Minibinder design against a bacterial flavodoxin

The surface of flavodoxin covered by the binder consisted mostly of loops. One part was a hydrophobic stretch rich in phenylalanine, and the other mixed tyrosine and glycine with polar and charged residues. All structures and binding effects described here came from computation, not from experiment.

Target sequence: MNHAVVYLTKTGHSKKIASAIASALSLSALDIKTRPAIGEVDLLFIVGGLYGKQSDPMMLEFVKGLSPKQIKKAVLVTSSANGSLKQAAVRTALESRGIQVAPEEYCCKGSFLFFFLGHPNSEEIEGAVSFSKSFLTRD

Starting binder, 78 residues: PSKLEMVKDVIRAMKDATPPEMIQLALNLMKKLGISLKDFPDFFSGLMYIALDSKEKGKLDEPDKKKVQNLLDVFVNN

Structure prediction before any mutation:
Amino acid sequence: MNHAVVYLTKTGHSKKIASAIASALSLSALDIKTRPAIGEVDLLFIVGGLYGKQSDPMMLEFVKGLSPKQIKKAVLVTSSANGSLKQAAVRTALESRGIQVAPEEYCCKGSFLFFFLGHPNSEEIEGAVSFSKSFLTRD
Amino acid sequence: PSKLEMVKDVIRAMKDATPPEMIQLALNLMKKLGISLKDFPDFFSGLMYIALDSKEKGKLDEPDKKKVQNLLDVFVNN
């Protein structure tokens, strides 16, 4: 079984979350700015932030290049200043490509620059890891 | 000035502002645009994201027009 973790960040917080998930899975988190080759995977964890209630266009472009033959299932892990926003545009783009997306989405706060300091905290990061690992024991 | 230019001007001003000044600039802009205070965290994160994008591109005085318009579309022109 192959898994992958990808992220996009300007502040380092999505990288922190993605690195924790990838480490727990014995993987390296892949920065989509490097245009990584993902290959064929059973689970693709997509770690992204919402800024101004929007996903970065680069994340949307990356997702639009994926295929359902390549990706069996995608799982969204999301940060926002509010802490409750979801990557809806990313989900829509994945589904329009025919890729199955887990209905459960992990959402947490992410600080931006010097505001909301201390987020994501260790509990939020541990929550993202536990959430992601729960997909490894599913049928 | 147009709503687009008002947002661009605030983003330009925020680059040289202290944290309290950035907050006040954002709050004043939100008042002028009629944006609810409940939206401050998400709106401010959008402003700062555009400012950071401009810095990374070396275009500190010319925030991306499409990104600014998209922000307005979400919070003002929806």

At the start, the binder's helix 3 made most of the contacts, reaching from the target's Lys10 and Tyr51 to Asp56 segment across to its hydrophobic loop, Phe112 to Phe116. Helix 2 also met that loop, and helix 4 lay against target Gly52, Lys53 and Gln54. Each trial made its substitutions in the best design so far.

Trial 1. The binder with aspartate 39 to glycine, tyrosine 49 to valine and leucine 71 to lysine was predicted to bind less avidly than the starting design. In helix 3, Asp39 had formed a salt bridge with target Lys53, and Tyr49 had touched target Lys10 and Tyr51 and hydrogen-bonded to Asp56. Leu71 in helix 4 had only grazed the target. Glycine and valine cannot make those polar side-chain bonds, but the variant could not be placed reliably, so the cause remained open.

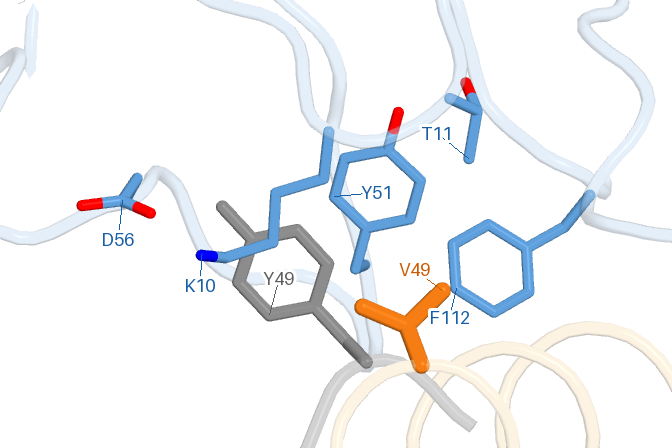
Tyrosine 49 to valine, overlaid on the earlier pose near target Lys10, Tyr51 and Asp56, with the old side chain gray, the new one orange and target residues blue. Here and below, any dashes link polar atoms that lie close in one sampled model; some don't hold up in repeat predictions, and the text doesn't count them.

Trial 2. For isoleucine 23 to lysine with phenylalanine 44 to methionine, the computed call was better. Both positions had rested against target Phe115. Lys23 in helix 2 now only brushed it, Met44 in helix 3 kept the contact, and binder Met48 gained one. Flexible methionine may have let the ring settle among its neighbors, although this trial could not separate the substitutions. Both were carried forward.

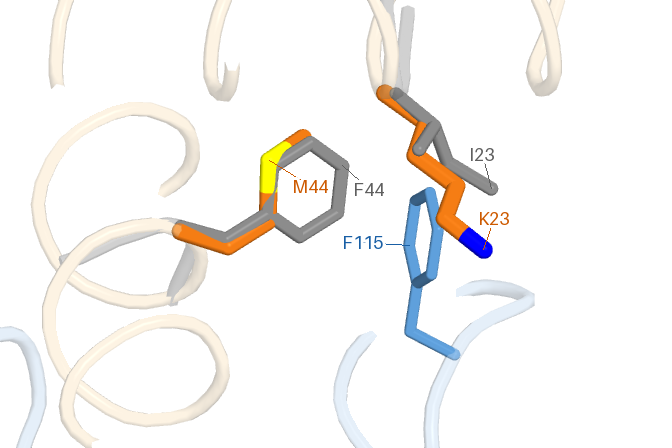
Phenylalanine 44 to methionine and isoleucine 23 to lysine, with target Phe115.

Trial 3. Once proline 41 to leucine, methionine 48 to glutamate and valine 74 to threonine were made, the predicted interaction was severely undermined. In helix 3, Pro41 had met target Ala81 and Phe116, and Met48 had met Phe112, Leu113 and Phe115. Val74 in helix 4 had touched target Lys53 and Gln54. No dependable pose emerged. Burying a carboxylate against the hydrophobic loop was one plausible cost.

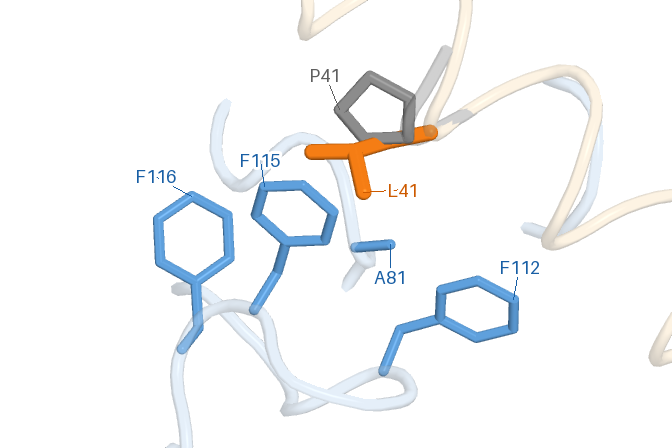
Proline 41 to leucine, with target Ala81, Phe112, Phe115 and Phe116.

Trial 4. With methionine 44 to serine, serine 45 to proline and leucine 71 to alanine, modelled binding came out far weaker than for the best design so far. Met44 had covered target Phe115, Ser45 had hydrogen-bonded to the backbone of target Gly52, and Leu71 had been marginal. The variant's placement was uncertain. Proline lacks a hydroxyl and may have distorted helix 3, while serine offers an aromatic ring little surface.

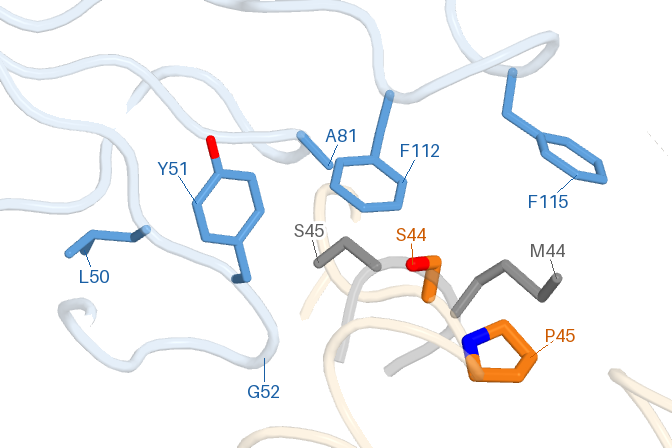
Serine 45 to proline and methionine 44 to serine, overlaid on the earlier pose near target Tyr51, Gly52 and Phe115.

Trial 5. As a result of phenylalanine 75 to valine, predicted affinity was lost relative to the best design so far. The ring in helix 4 had lain against target Gly52 and Lys53, whereas valine hardly reached Gly52. Glycine leaves its backbone exposed to a flat side chain, and valine was probably too short to cover it.

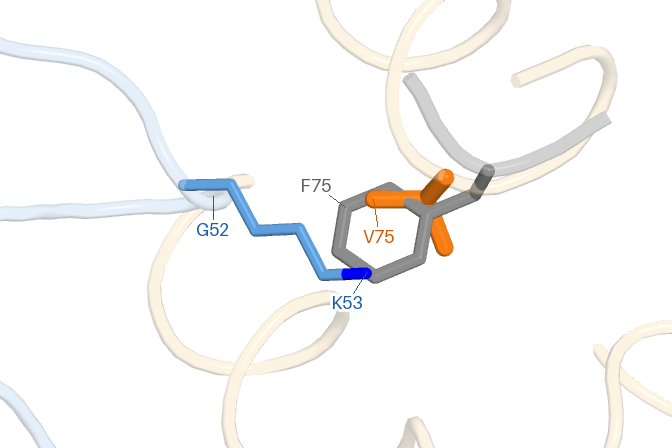
Phenylalanine 75 to valine, with target Gly52 and Lys53.

Trial 6. The mutant with proline 41 to tyrosine and methionine 48 to leucine was expected to bind less avidly than the best design so far. Tyr41 kept target Phe116 but exchanged Ala81 for Phe115, while Leu48 kept Phe112 and Leu113 but lost Phe115. Binder Met22 gained target Leu113, and Ser45 gained Phe112. The bulky tyrosine may have shifted how the loop sat on helix 3.

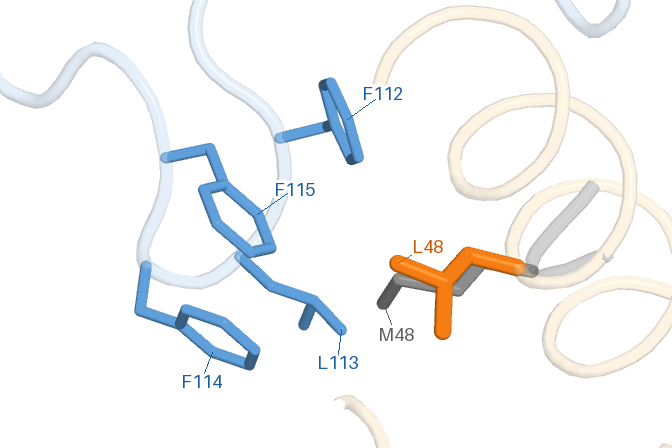
Methionine 48 to leucine, with target Phe112, Leu113, Phe114 and Phe115.

Trial 7. The binder with methionine 48 to serine and tyrosine 49 to serine was predicted to bind about as avidly as the best design so far. Ser48 retained only target Leu113. Ser49 still touched target Lys10 and Tyr51 but lost Phe112 and the hydrogen bond to Asp56, and binder Glu56 lost its salt bridge to Lys10. New contacts may have compensated, as binder Met44 and Ser45 reached target Phe112 and binder Lys67 reached Pro57. Neither large side chain appeared indispensable, but the serines were not kept.

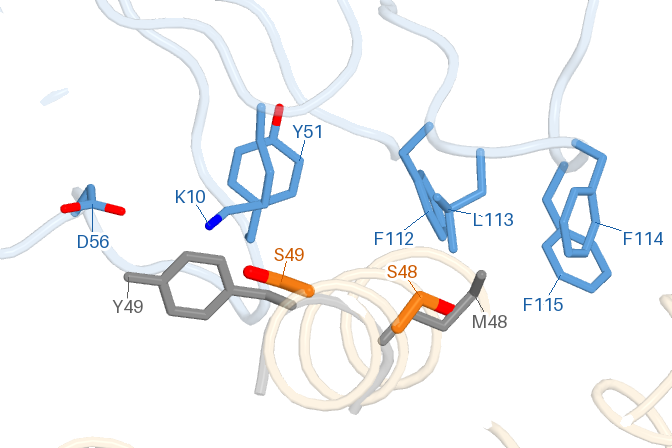
Tyrosine 49 and methionine 48 to serine, with target Lys10, Tyr51, Asp56 and Phe112 to Phe115.

Trial 8. For alanine 51 to tyrosine, the computed call was better. The alanine in helix 3 had made no lasting contact, whereas the tyrosine reached target Leu113. Binder Phe40 and Met44 also gained contact with target Phe116. The larger side chain probably extended the nonpolar surface facing the loop, and it was carried forward.

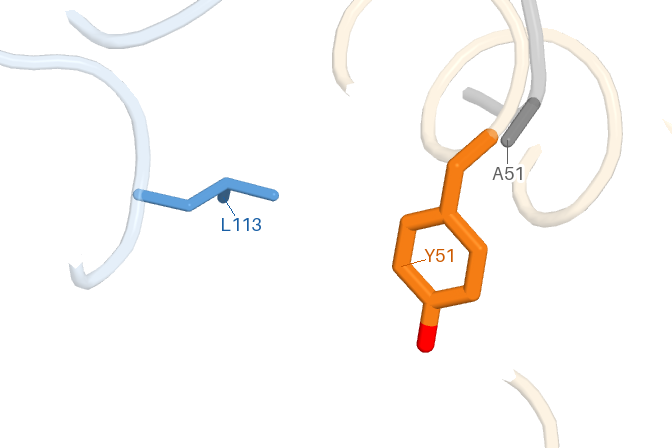
Alanine 51 to tyrosine, with target Leu113.

Trial 9. Once leucine 37 to aspartate was made, the predicted interaction was about the same as in the best design so far. Neither side chain at this helix 3 position touched the target consistently, which may explain why a charge was tolerated. Binder Tyr51 lost its contact with target Leu113 at no evident cost, so that contact might not fully explain the tyrosine's benefit. Leu37 was retained.

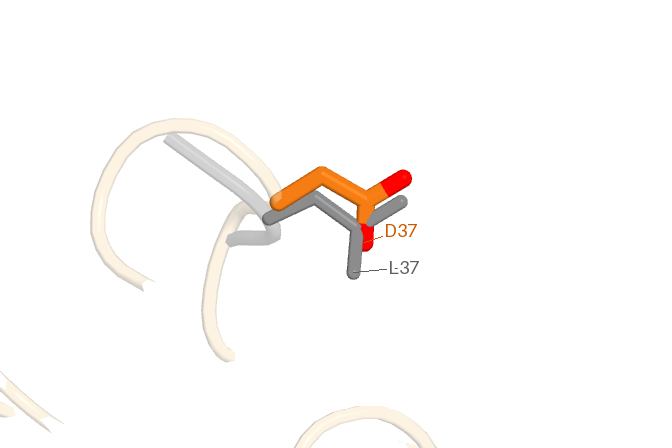
Leucine 37 to aspartate, with no target residue near enough to draw.

Trial 10. With proline 41 to tyrosine and lysine 57 to asparagine, modelled binding came out weaker than for the best design so far. Position 57 in helix 3 stayed clear of the target, while Tyr41 again traded target Ala81 for Phe115. In helix 2, Pro19 and Met22 moved from target Phe115 to Leu113, and Lys23 gained Phe114. Binder Phe40 lost target Phe116. Together with trial 6, this suggested that tyrosine crowded a site suited to compact proline.

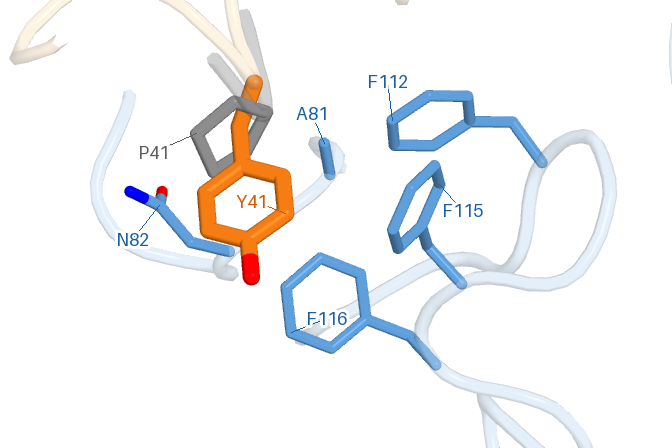
Proline 41 to tyrosine, with target Ala81, Asn82, Phe112, Phe115 and Phe116.

Trial 11. As a result of lysine 23 to isoleucine, a great deal of predicted affinity was lost. Restoring the original helix 2 residue replaced a glancing contact with target Phe115 by closer packing against Leu113 and Phe115. However, binder Pro19 and Met22 lost Phe115, and Phe40 lost target Phe116. The stiff, branched isoleucine may have improved its own contacts at the expense of the loop's overall fit.

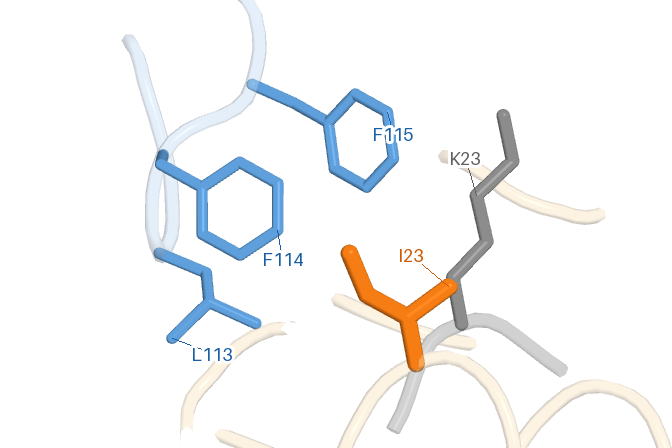
Lysine 23 to isoleucine, with target Leu113, Phe114 and Phe115.

Trial 12. The mutant with proline 1 to glutamine, leucine 4 to valine and methionine 48 to isoleucine was expected to bind more avidly than the best design so far. Positions 1 and 4, at the N-terminus and in helix 1, stayed off the target. Ile48 kept target Phe112, Leu113 and Phe115. Binder Lys23 closed on Phe115, Ser45 gained Phe112, and Asp53 formed a salt bridge with target Lys10, while binder Pro19 lost Phe115 and Met44 lost Phe116. Isoleucine may have seated the loop differently, but its effect was not isolated. All three substitutions were carried forward.

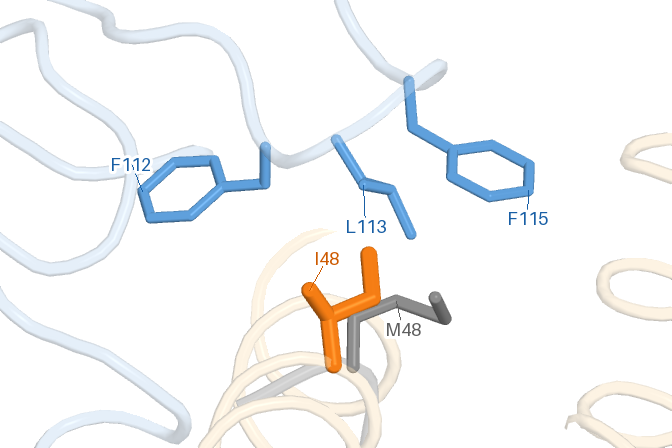
Methionine 48 to isoleucine, with target Phe112, Leu113 and Phe115.

Trial 13. The binder with methionine 44 to glutamine, leucine 52 to methionine and aspartate 53 to glutamate was predicted to bind far less avidly than the best design so far. Along helix 3, Met44 had met target Phe115, Leu52 had leaned on target Lys10, and Asp53 had paired with that lysine's charge. The model gave no trustworthy arrangement. A polar amide beside Phe115 or altered reach around Lys10 could have been responsible.

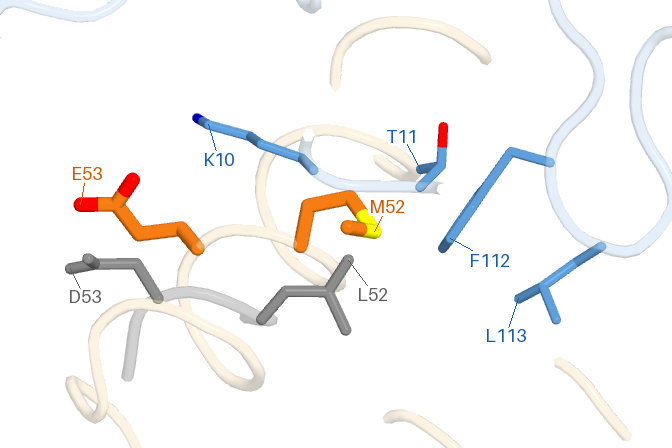
Leucine 52 to methionine and aspartate 53 to glutamate, with target Lys10, Thr11, Phe112 and Leu113.

Trial 14. For aspartate 42 to proline with asparagine 70 to glutamine, the computed call was much worse. Asp42 in helix 3 had touched target Lys53 and hydrogen-bonded to the backbone of Asn82, and its own backbone had bonded to that of target Gly52. Asn70 in helix 4 had only skimmed target Gln54. The variant found no reliable position. Proline, with neither a backbone NH nor a carboxylate, was the likelier cause.

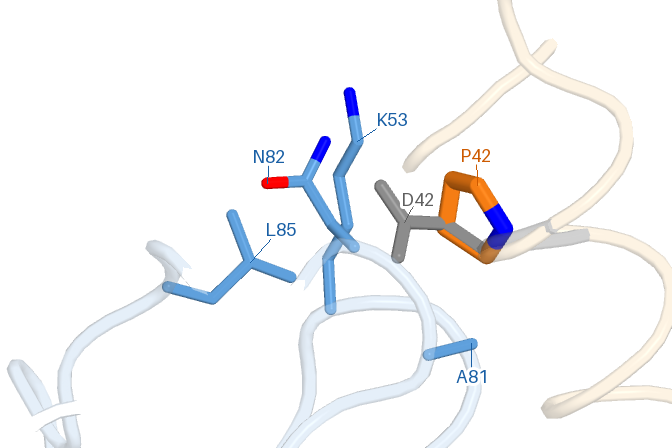
Aspartate 42 to proline, overlaid on the earlier pose near target Lys53, Ala81, Asn82 and Leu85.

Trial 15. Once glycine 46 to glutamine, asparagine 70 to serine and leucine 71 to serine were made, the predicted interaction was greatly undermined. Gly46 in helix 3 had just grazed target Tyr51 and Gly52, whereas glutamine pressed against them and hydrogen-bonded to Gln54. The helix 4 serines touched Gln54 only faintly, and binder Asp42 lost its bond to target Asn82. Glutamine may have wedged the helix away, or losing Leu71 may have loosened the binder's own packing.

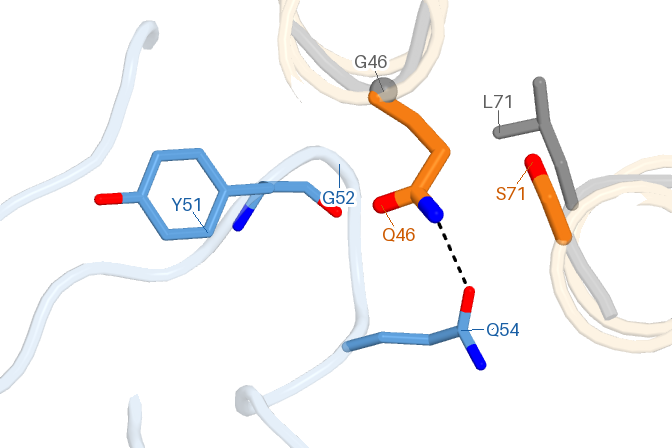
Glycine 46 to glutamine and leucine 71 to serine, with target Tyr51, Gly52 and Gln54.

Trial 16. With phenylalanine 40 to aspartate, isoleucine 48 to arginine and phenylalanine 75 to isoleucine, modelled binding came out far weaker than for the best design so far. Phe40 had met target Phe116, Ile48 had met Phe112, Leu113 and Phe115, and Phe75 had covered Gly52 and Lys53. No convincing complex formed in the model. Charges facing the hydrophobic loop probably hurt, and the ring removed from position 75 had already mattered in trial 5.

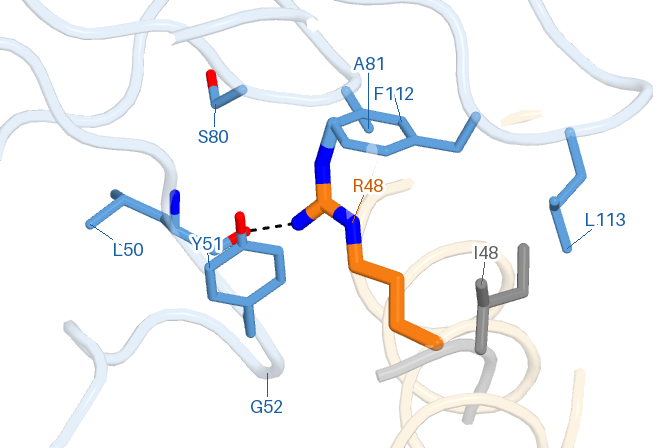
Isoleucine 48 to arginine, with target residues including Tyr51, Ala81, Phe112 and Leu113.

Trial 17. As a result of tyrosine 51 to valine, predicted affinity was lost relative to the best design so far. The binder's tyrosine had reached target Leu113, whereas valine, like the original alanine, made no persistent contact. Nonpolar character alone seemed insufficient here without the size of the ring.

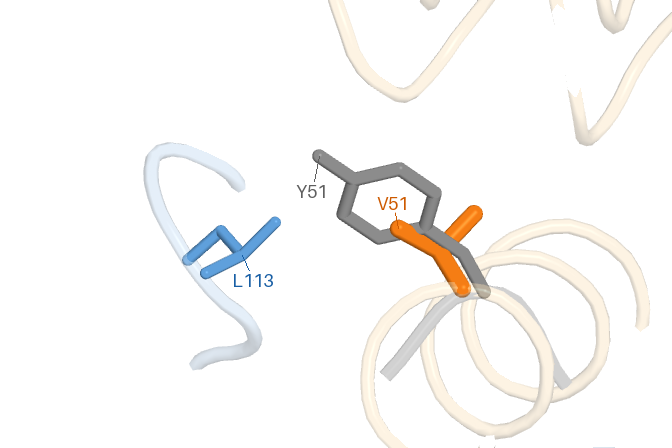
Tyrosine 51 to valine, with target Leu113.

The best design overall came from trial 12 and was predicted to bind far better than the start. It carried the substituted residues Gln1, Val4, Lys23, Met44, Ile48 and Tyr51.

Final binder: QSKVEMVKDVIRAMKDATPPEMKQLALNLMKKLGISLKDFPDFMSGLIYIYLDSKEKGKLDEPDKKKVQNLLDVFVNN

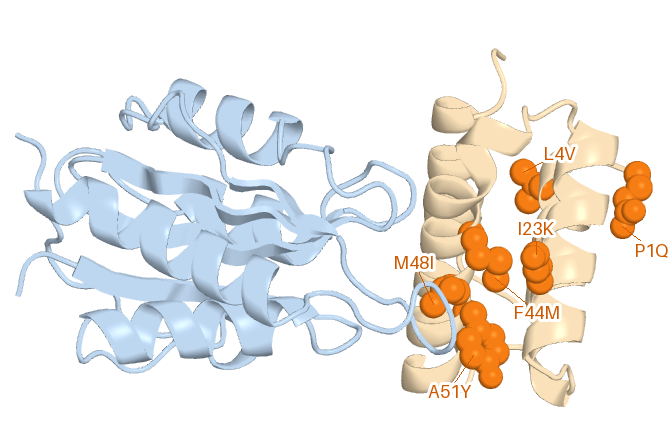
The whole final complex, with the target pale blue, the binder pale orange and side chains that differ from the start as orange spheres.

Against the target's hydrophobic loop, the predictions favored a largely nonpolar helix 3 face of Phe40, compact Pro41, Met44, Ile48 and a large ring at position 51, with lysine rather than isoleucine at position 23. Against target Gly52 and Lys53, they favored an aromatic ring at binder position 75. Single substitutions supported the choices at 23, 51 and 75, while the others rested on combined changes.

The favored design also hydrogen-bonded to target backbone through Asp42 and Ser45, and used salt bridges from binder Asp39 to target Lys53 and from binder Asp53 and Glu56 to target Lys10. Binder Tyr49 bonded to target Asp56 but appeared replaceable in one context. The predictions disfavored variants with charges at binder positions 40 or 48, polar residues at 44, proline at 42 or 45, or added bulk at 41 or 46. They favored a good fit of the whole surface over extra contacts at any one residue.